Engineer: The target is a DUF111 family protein from an Aerophobetes bacterium, and the sequence may be only one domain of it. Target sequence: MREEIYILETNVDDVDGEILGTIIEDFTNEGALDISILPCISKKNRPSHLIRVICHEKYYPKLVKRLMKETGCLGVRVIRCERFIAERDIKTLKVRLMGKERSVRVKVSRMEGEEINVKAEFEDLRRLSRELGLPLRKLREEVMRQIREEPVQ
The binder is a 73-residue minibinder. Starting sequence: GDEELDEEELELFKEWVRKLSKEKLEEVIDNLEEAEEQGVSIAFLVSDGMIVFFEPEHYDEIKKFLIELLKER

Folding the sequences together gives this model.
């Protein structure tokens, strides 16, 4: 599925770490789909940050204003583009772990009806790891092995 | 709608930049040049909380105005 998004970008040279942390939390709550802060070296050969915000059209005017107020930047670059979103489904599958049958939720990602990715739900793996005393990494490997060997849809 | 330069918004932007210090005006020019290099739109928050939005096809004209204004400082 394609959807229209806005990317808002600005470079800031002198922003306190406290402000950067606040921006990440606040912008998500105010409608940003994503926010990234990338350390970089500016054209003036000094440390700076690139702040990149992704949002829908509805939110971009408010987020532009908020970004300017929080950082003191005078201009924000605005990029209108599209992103592709995979359709996601959650299914409960049965796996056999240490001689016992267990239920694991699995996220199935689809693009145009075709399955492109399958991942076990992290919280289910974490719970089973604690219950069975198995390292999470090993548990994930075994669960994924069973899921891939028995295509379950 | 037409994405051409709105004269009323342009005048609001011009009034805003005339009030800026030399340092702030240089920052506005820097931001415009960054957007020009990337070929993307840019937004400025001008007087009374209005956002003025510019497209790359107008950057030469806007930059020329800003540079002349900077010389008066």
């Amino acid at each position: 599925m394609r959807e229209e998004i806005y990317i808002l970008e600005t470079n800031v040279d002198d922003v306190d770490g406290e402000i950067l942390g606040t921006i990440i939390e606040d912008f998500t709550n105010e409608g940003a789909l994503d926010i990234s802060i990338l350390p970089c070296i500016s054209k003036k050969n000094r440390p700076s940050h690139l702040i990149r915000v992704i949002c829908h059209e509805k939110y971009y005017p408010k987020l532009v204003k908020r970004l300017m107020k929080e950082t003191g930047c005078l201009g924000v670059r605005v990029i209108r583009c599209e992103r592709f979103i995979a359709e996601r489904d959650i299914k409960t599958l049965k796996v056999r772990l240490m001689g016992k049958e267990r239920s694991v939720r699995v996220k199935v990602s689809r693009m145009e009806g075709e399955e492109i990715n399958v991942k076990a739900e992290f919280e289910d793996l974490r719970r089973l790891s604690r219950e069975l005393g198995l390292p999470l990494r090993k548990l994930r490997e075994e669960v994924m092995r069973q899921i891939r060997e028995e295509p379950v849809q | 709608g037409d994405e051409e330069l709105d004269e009323e918004e342009l005048e609001l932007f011009k009034e805003w930049v005339r009030k800026l210090s030399k340092e702030k005006l240089e920052e506005v020019i820097d931001n415009l040049e960054e957007a020009e290099e990337q070929g993307v739109s840019i937004a400025f928050l001008v007087s009374d909380g209005m956002i003025v939005f510019f497209e790359p096809e107008h950057y030469d004209e806007i930059k020329k105005f800003l540079i002349e204004l900077l010389k008066e400082r």
How does this starting design sit on the target?

Analyst: The binder's helix 2 and first strand carry most of the modelled interface. Along helix 2, Lys24, Glu27 and Val28 pack on the target's Leu74, Asp30 forms a salt bridge with its Lys44, and Glu37 forms one with its Lys43. Further along, Glu34 and Ala35 pack on the target's Arg77, and Gln38 hydrogen-bonds to it. In strand 1, Ser41 and Ala43 pair backbone to backbone with the target's Val78 and Val76. Leu45 and Ile51, in loops, cover the target's Lys65 and its neighbours, and Phe53 in strand 2 packs on Val78. Both the structures and the affinity outcomes here are computed estimates, derived from predicted interfaces; nothing has been measured.

Engineer: This design is the first template. One candidate puts valine in place of Ala35 and glutamine in place of Glu37, both on helix 2. What happens?

Analyst: The pair is expected to reduce affinity, so the template stays. Ala35 packs on the target's Arg77 and Glu37 pairs with Lys43, but the model cannot place the new candidate reliably, so its contacts are unknown. A likely factor is that glutamine has no charge with which to keep the salt bridge.

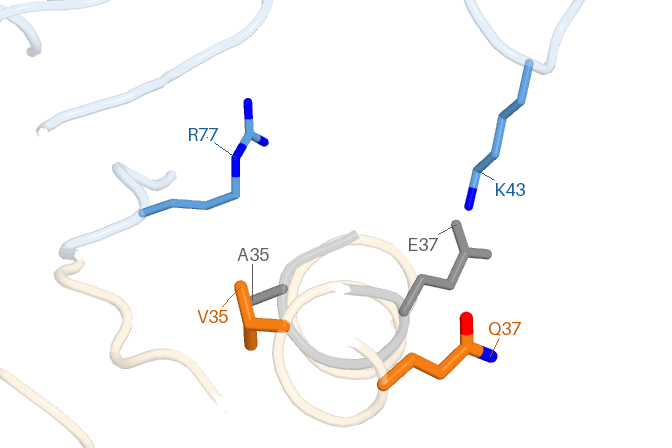
Valine in place of Ala35 and glutamine in place of Glu37, with the target's Lys43 and Arg77; old side chains are gray, new ones orange and target residues blue. Only one of the repeated predictions is pictured each time, with dashes for its possible hydrogen bonds; the text goes by what most predictions agree on, which may be fewer bonds.

Engineer: Next, four replacements on the same template: lysine for Glu27 and tryptophan for Glu34 on helix 2, valine for Ser41 in strand 1, and tryptophan for Phe53 in strand 2.

Analyst: Together they are expected to reduce affinity sharply, and the template is unchanged. Glu27 packs on the target's Leu74, Glu34 on Arg77 and Phe53 on Val78, while Ser41 pairs with Val78 through its backbone. No trustworthy placement emerges for the candidate. Losing two negative charges beside a lysine- and arginine-rich surface may contribute, though the four effects cannot be separated.

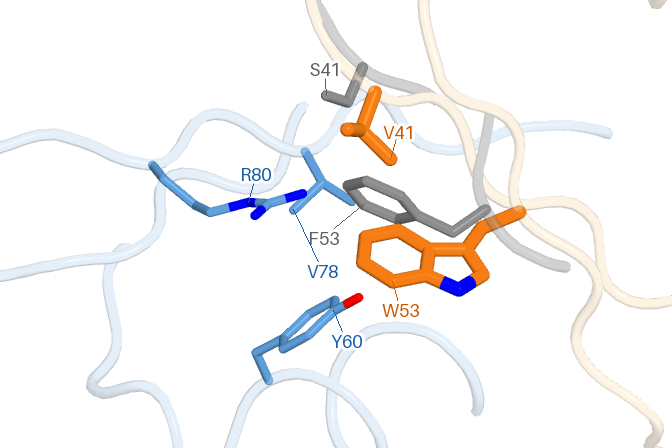
Valine in place of Ser41 and tryptophan in place of Phe53, near the target's Tyr60, Val78 and Arg80.

Engineer: What about tryptophan in place of Gln38, at the end of helix 2, with arginine in place of Val40 in the loop that follows?

Analyst: A large loss of affinity is expected, and the template holds. Gln38 hydrogen-bonds to the target's Arg77, and Val40 packs on Arg77 and Ile79. The candidate's own position on the target is too uncertain to read. Arginine at 40 probably suits this spot poorly, since it brings positive charge close to the target's Arg77.

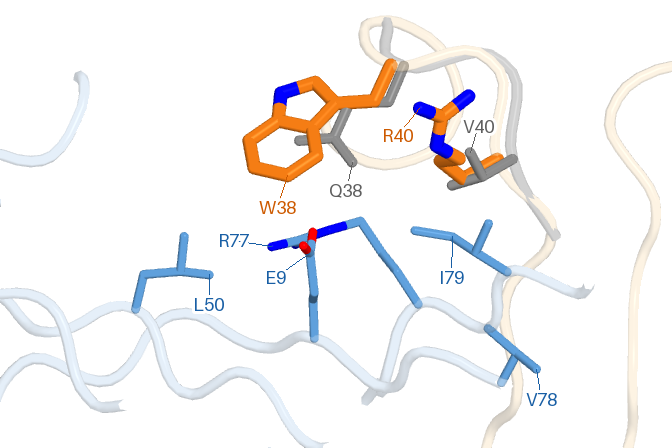
Tryptophan in place of Gln38 and arginine in place of Val40, with the target's Arg77, Val78 and Ile79.

Engineer: The next candidate has arginine in place of Glu34, Ala43 and Glu55, plus leucine in place of Phe44. Residue 55 is in a loop; 43 and 44 are in strand 1.

Analyst: This set is expected to reduce affinity, and the template remains. Glu34 packs on the target's Arg77, Ala43 pairs with Val76 through its backbone, and Phe44 packs on Gly75; Glu55 has no steady contact. With the replacements, the model offers no dependable interface. Three added arginines facing a basic surface may well cause repulsion.

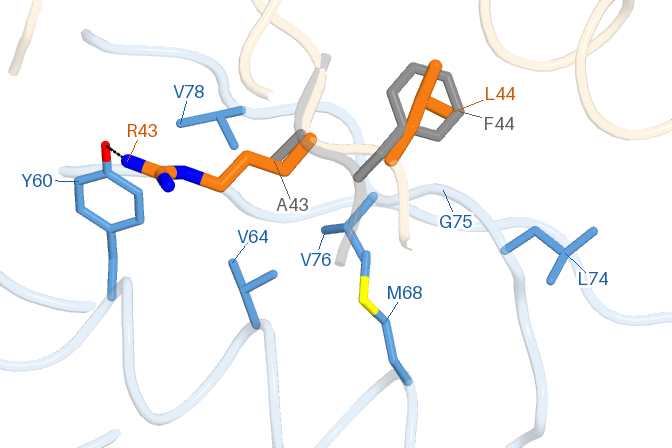
Arginine in place of Ala43 and leucine in place of Phe44, with target residues including Tyr60, Leu74, Gly75 and Val76.

Engineer: Now isoleucine in place of Asp30, aspartate in place of Glu34, glycine in place of Phe44 and tyrosine in place of Leu45, all on the same template.

Analyst: The combination is expected to reduce affinity and is not carried forward. In the template, Asp30 pairs with the target's Lys44, Glu34 packs on Arg77, Phe44 on Gly75, and Leu45 on Lys65 and Met68. What replaces those contacts is unclear, because the predicted placement is unreliable. Isoleucine cannot form a salt bridge with Lys44, which is one plausible cost among the four.

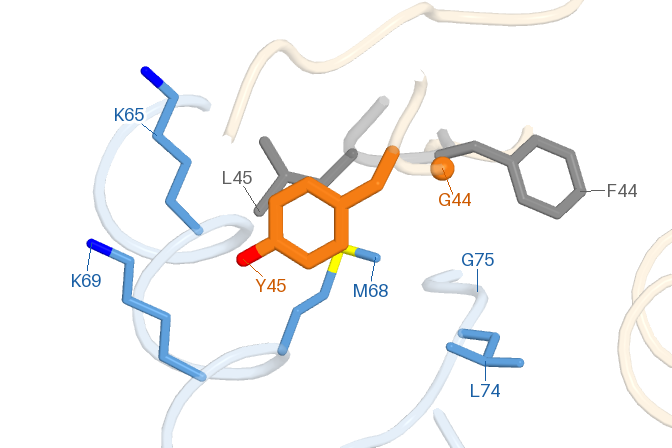
Glycine in place of Phe44 and tyrosine in place of Leu45, with the target's Lys65, Met68, Lys69, Leu74 and Gly75.

Engineer: Another set of four: phenylalanine in place of Glu34, aspartate in place of Ile42, isoleucine in place of Leu45 and valine in place of Ile51.

Analyst: Affinity is expected to fall sharply, so the template stays put. Ile42 touches the target only lightly, around Val76 to Val78, whereas Leu45 and Ile51 pack near Lys65. The new arrangement cannot be resolved with any confidence. The swaps at 45 and 51 are mild; phenylalanine at 34, with no charge to offer the target's Arg77, is a likelier contributor, but nothing isolates it.

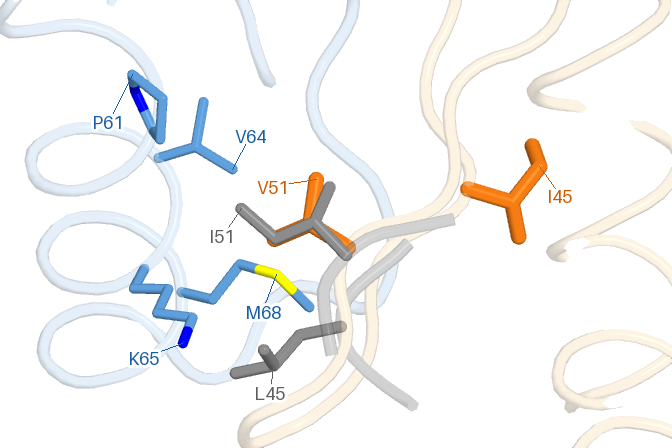
Isoleucine in place of Leu45 and valine in place of Ile51, with the target's Pro61, Val64, Lys65 and Met68.

Engineer: Then a pair on helix 2: aspartate in place of Glu34 and methionine in place of Ala35.

Analyst: The pair is expected to reduce affinity by a large margin, and the template does not change. Both original residues pack on the target's Arg77, and again the candidate yields no reliable contacts. Aspartate preserves the negative charge, so the bulk of methionine where small Ala35 sits may matter more.

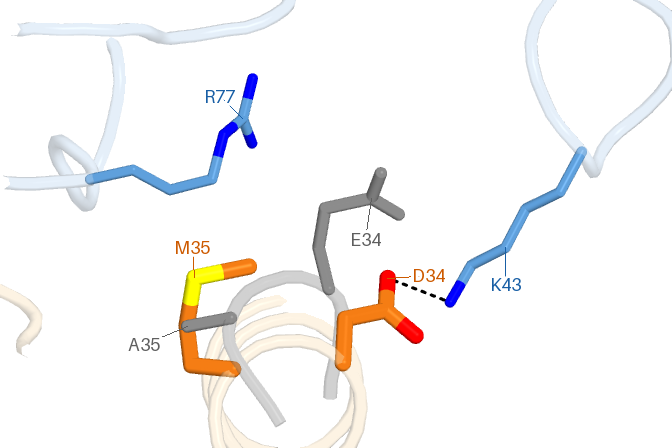
Aspartate in place of Glu34 and methionine in place of Ala35, with the target's Lys43 and Arg77.

Engineer: Consider valine in place of Phe53, in strand 2, and glutamine in place of Glu55, in the nearby loop.

Analyst: This candidate is expected to enhance affinity and becomes the new template. Phe53 packs on the target's Val78, while Val53 only grazes Tyr60; residue 55 has no steady contact in either form. Elsewhere, Ile42 now packs on Gly75 and Phe44 reaches Leu74. Those gains may help, but the contacts at the replaced positions do not explain the improvement.

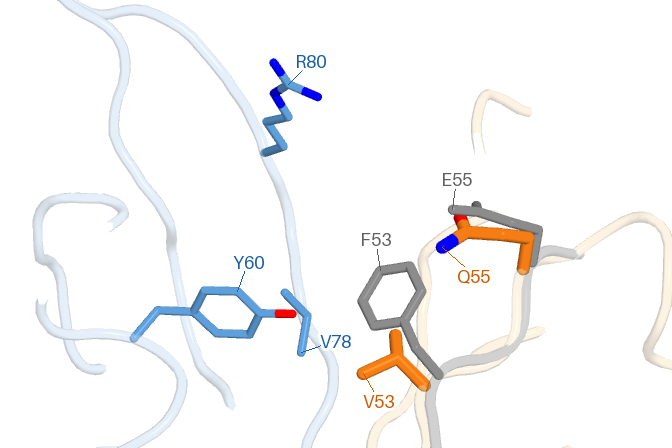
Valine in place of Phe53 and glutamine in place of Glu55, near the target's Tyr60, Val78 and Arg80.

Engineer: On that new template, what do valine in place of Glu27 and glycine in place of Ala35 do?

Analyst: They are expected to reduce affinity, leaving the template as it is. Val27 still packs on the target's Leu74, but Gly35 loses Ala35's contact with Arg77. Val28 also lets go of Leu74, and Glu34 and Gln38 both lose Arg77, although Ile42 now packs there. Glycine has no side chain to cover the arginine, which may be part of the cost.

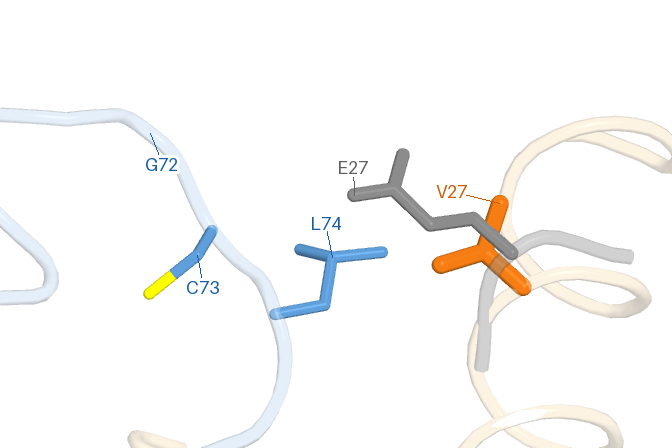
Valine in place of Glu27, with the target's Gly72, Cys73 and Leu74.

Engineer: And tryptophan in place of Glu27 with leucine in place of Gln38?

Analyst: Expect a sharp reduction in affinity; the template is kept. Glu27 packs on the target's Leu74, and Gln38 both packs on and hydrogen-bonds to Arg77. The candidate's pose is too doubtful to show what follows. Leucine's side chain cannot form that hydrogen bond, a probable loss, though the tryptophan may matter too.

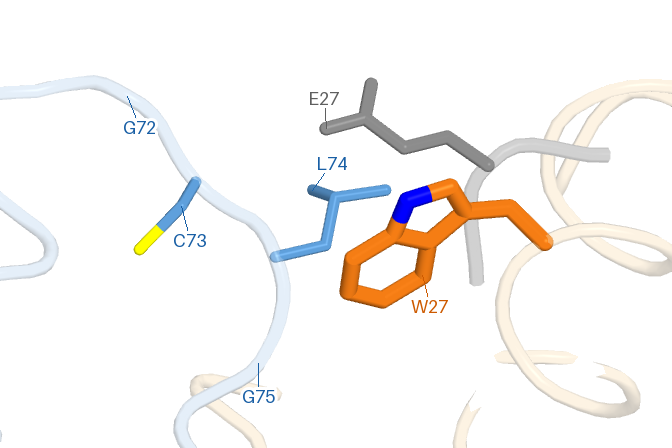
Tryptophan in place of Glu27, with the target's Gly72, Cys73, Leu74 and Gly75.

Engineer: Alanine in place of Val40 and aspartate in place of Ala43 come next, just after helix 2 and in strand 1.

Analyst: The two are expected to reduce affinity, and the template survives. Ala40 still packs on the target's Ile79 but not on Arg77. Asp43 keeps the backbone pairing with Val76 and adds a hydrogen bond to Tyr60, along with packing on Tyr60 and Val64. Meanwhile Ser41, Ile42 and Leu45 lose packing on Val78, Gly75 and Lys65 respectively. Alanine's smaller side chain probably covers less, and the new contacts seem not to compensate.

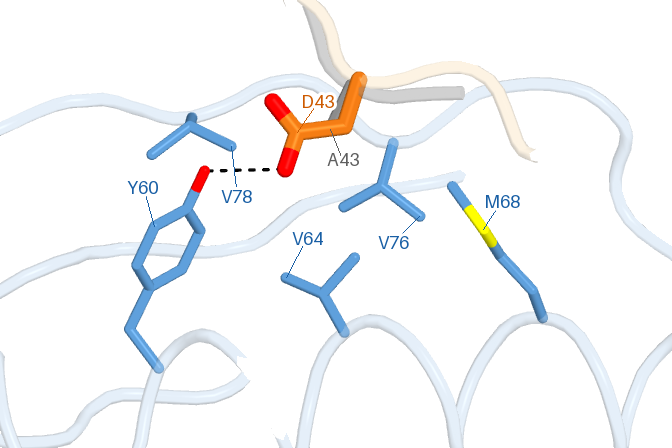
Aspartate in place of Ala43, with target residues including Tyr60, Val64 and Val76.

Engineer: What about leucine in place of Phe44 and methionine in place of Leu45?

Analyst: Affinity is expected to stay about the same, so the template is not replaced. Phe44 packs on the target's Leu74 and Gly75; Leu44 makes only light contact there and with Met68. Met45 keeps Met68 but gives up Lys65 and Lys69, and Ile51 loses Pro61. The contacts do not explain why this thinning costs so little.

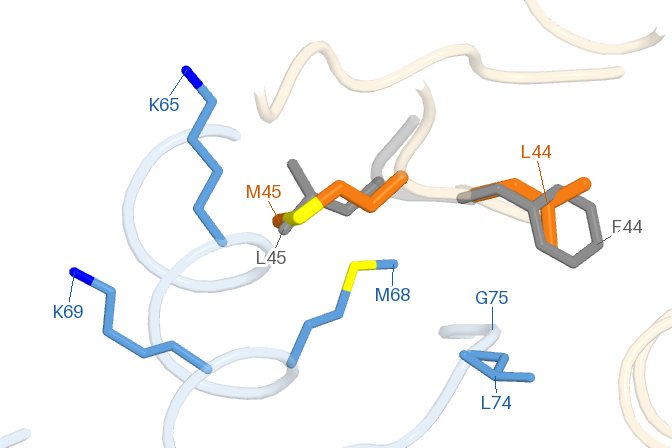
Leucine in place of Phe44 and methionine in place of Leu45, with the target's Lys65, Met68, Lys69, Leu74 and Gly75.

Engineer: Now asparagine in place of Gly49, in a loop, and glutamate in place of Val53, the valine already in the template.

Analyst: This pair is expected to enhance affinity, giving a new template. Gly49 and Val53 each touch the target only faintly. Asn49 hydrogen-bonds to Lys65, while Glu53 hydrogen-bonds to Tyr60 and forms a salt bridge with Arg80. Ser41 trades its packing on Val78 for side-chain hydrogen bonds to that residue's backbone and to Arg80. Glutamate's negative charge plausibly suits Arg80, but asparagine's share is not isolated.

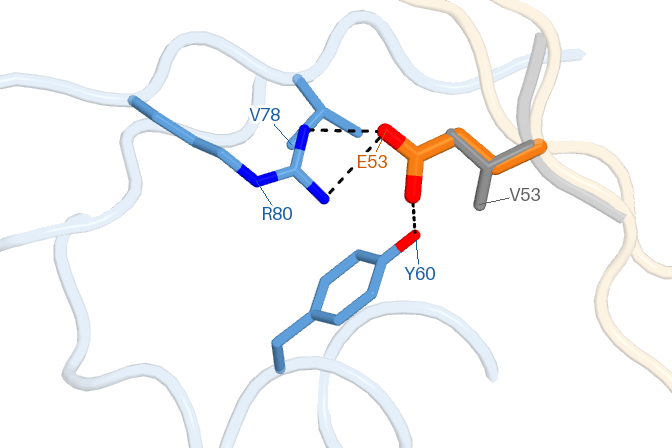
Glutamate in place of Val53, with the target's Tyr60, Val78 and Arg80.

Engineer: From there, alanine in place of Ile42 and leucine in place of Glu53?

Analyst: A large drop in affinity is expected, and the template stands. Ala42 only brushes the target's Val76 where Ile42 packs on Gly75. Leu53 packs on Val78 but loses Tyr60 and the Arg80 salt bridge. Glu34 and Glu37 also lose their salt bridges with Lys43, and Asn31 swaps a hydrogen bond to Leu74's backbone for packing on Gly75. Leucine has no charge for Arg80, a likely part of the loss.

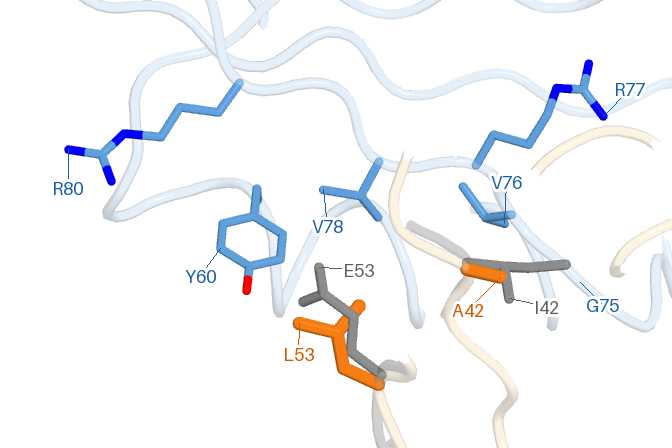
Alanine in place of Ile42 and leucine in place of Glu53, with target residues including Tyr60, Gly75, Val76 and Arg80.

Engineer: Another candidate has aspartate in place of both Glu34 and Asn49, and alanine in place of both Ser41 and Leu70. Residue 70 is in helix 3.

Analyst: No real change in affinity is expected, and the template is retained. Asp34 keeps the salt bridge with the target's Lys43 but loses packing on Arg77. Ala41 keeps its backbone pairing and packs on Val78, without serine's side-chain hydrogen bonds. Asp49 barely meets Lys65, residue 70 makes no steady contact either way, and Glu27 gains a hydrogen bond to Leu74's backbone. The charge kept at 34 may help limit the cost.

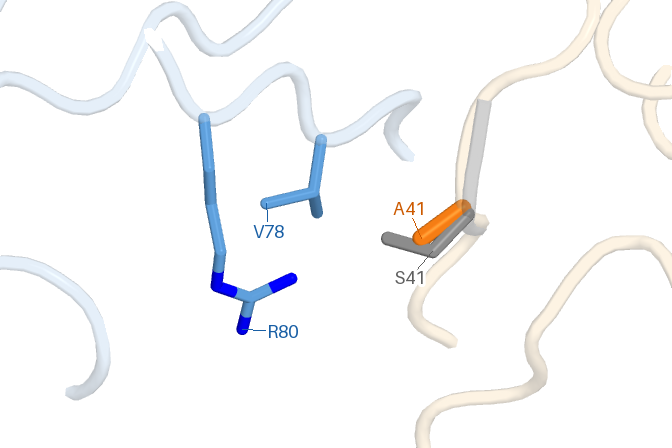
Alanine in place of Ser41, with the target's Val78 and Arg80.

Engineer: Next come alanine in place of Leu12 in helix 1, glutamate in place of Asp30 and isoleucine in place of Leu32 in helix 2, and proline in place of Val46 in a loop.

Analyst: Together these are expected to enhance affinity, and the result is the new template. Glu30 keeps the salt bridge with the target's Lys44, as its unchanged charge would allow. The other three positions have no steady contact before or after. Glu34 shifts its salt bridge from Lys43 to Arg77, and Asp48 gains one with Lys69. The contacts do not show which replacement is responsible.

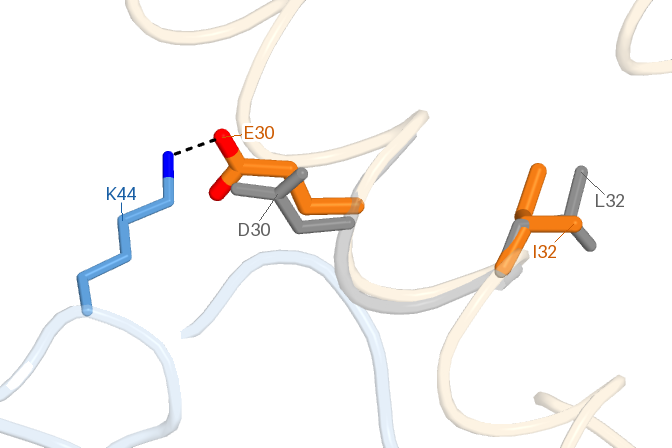
Glutamate in place of Asp30 and isoleucine in place of Leu32, with the target's Lys44.

Engineer: And on this template, lysine in place of Glu37 with phenylalanine in place of Val40?

Analyst: The pair is expected to reduce affinity, so the template remains. Phe40 still packs on the target's Arg77 and Ile79, as Val40 does. Lys37 has no steady contact, whereas Glu37 pairs with Lys43, and Glu34 loses its packing on Arg77. Two positive charges repelling each other at 37 and Lys43 is a reasonable explanation.

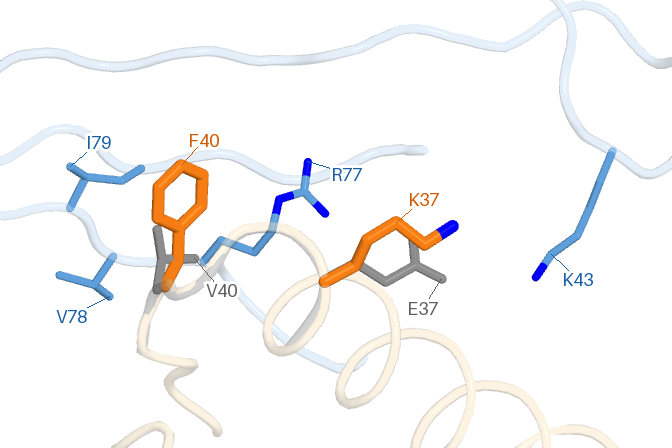
Lysine in place of Glu37 and phenylalanine in place of Val40, with the target's Lys43, Arg77, Val78 and Ile79.

Engineer: Which design finishes as the best?

Analyst: It is the template carrying Ala12, Glu30, Ile32, Pro46, Asn49, Glu53 and Gln55, with a predicted affinity far above the starting design's. Final sequence: GDEELDEEELEAFKEWVRKLSKEKLEEVIENIEEAEEQGVSIAFLPSDNMIVEFQPEHYDEIKKFLIELLKER

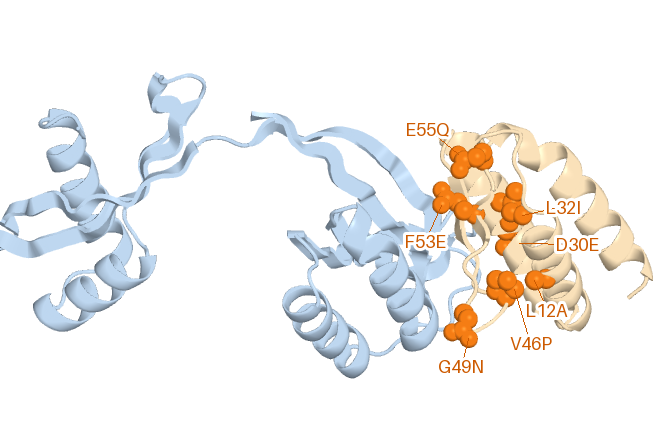
The whole final complex, with the target in pale blue, the binder in pale orange and the side chains that differ from the start as orange spheres.

Engineer: What does this target want from a binder?

Analyst: The predictions favor negative charge placed against its lysines and arginines. In the final model, Glu30 pairs with the target's Lys44, Glu37 with Lys43, Glu34 with Arg77, Asp48 with Lys69 and Glu53 with Arg80. Aspartate also serves at 30, and perhaps at 34. Uncharged or positive replacements at 30, 34 and 37 appear only in weaker candidates, always alongside other changes.

Around Arg77, they favor small Ala35, hydrogen-bonding Gln38 and nonpolar Val40; every candidate altering 35 or 38 does worse, but never through that change alone. Ser41 and Ala43 supply backbone pairing with Val78 and Val76, and alanine at 41 appears tolerable. Nonpolar side chains suit 42, 44, 45 and 51, next to Gly75, Leu74, Met68 and Pro61, with some freedom at 44 and 45. Asn49 is less certain: its hydrogen bond to Lys65 is absent from the final model, where Asp48's backbone makes one instead.

The things to avoid are added positive charge on this face, bulk at 35, and nonpolar residues at 53 now that glutamate reaches Tyr60 and Arg80. Because nearly every candidate combines replacements, these are leanings to test one at a time.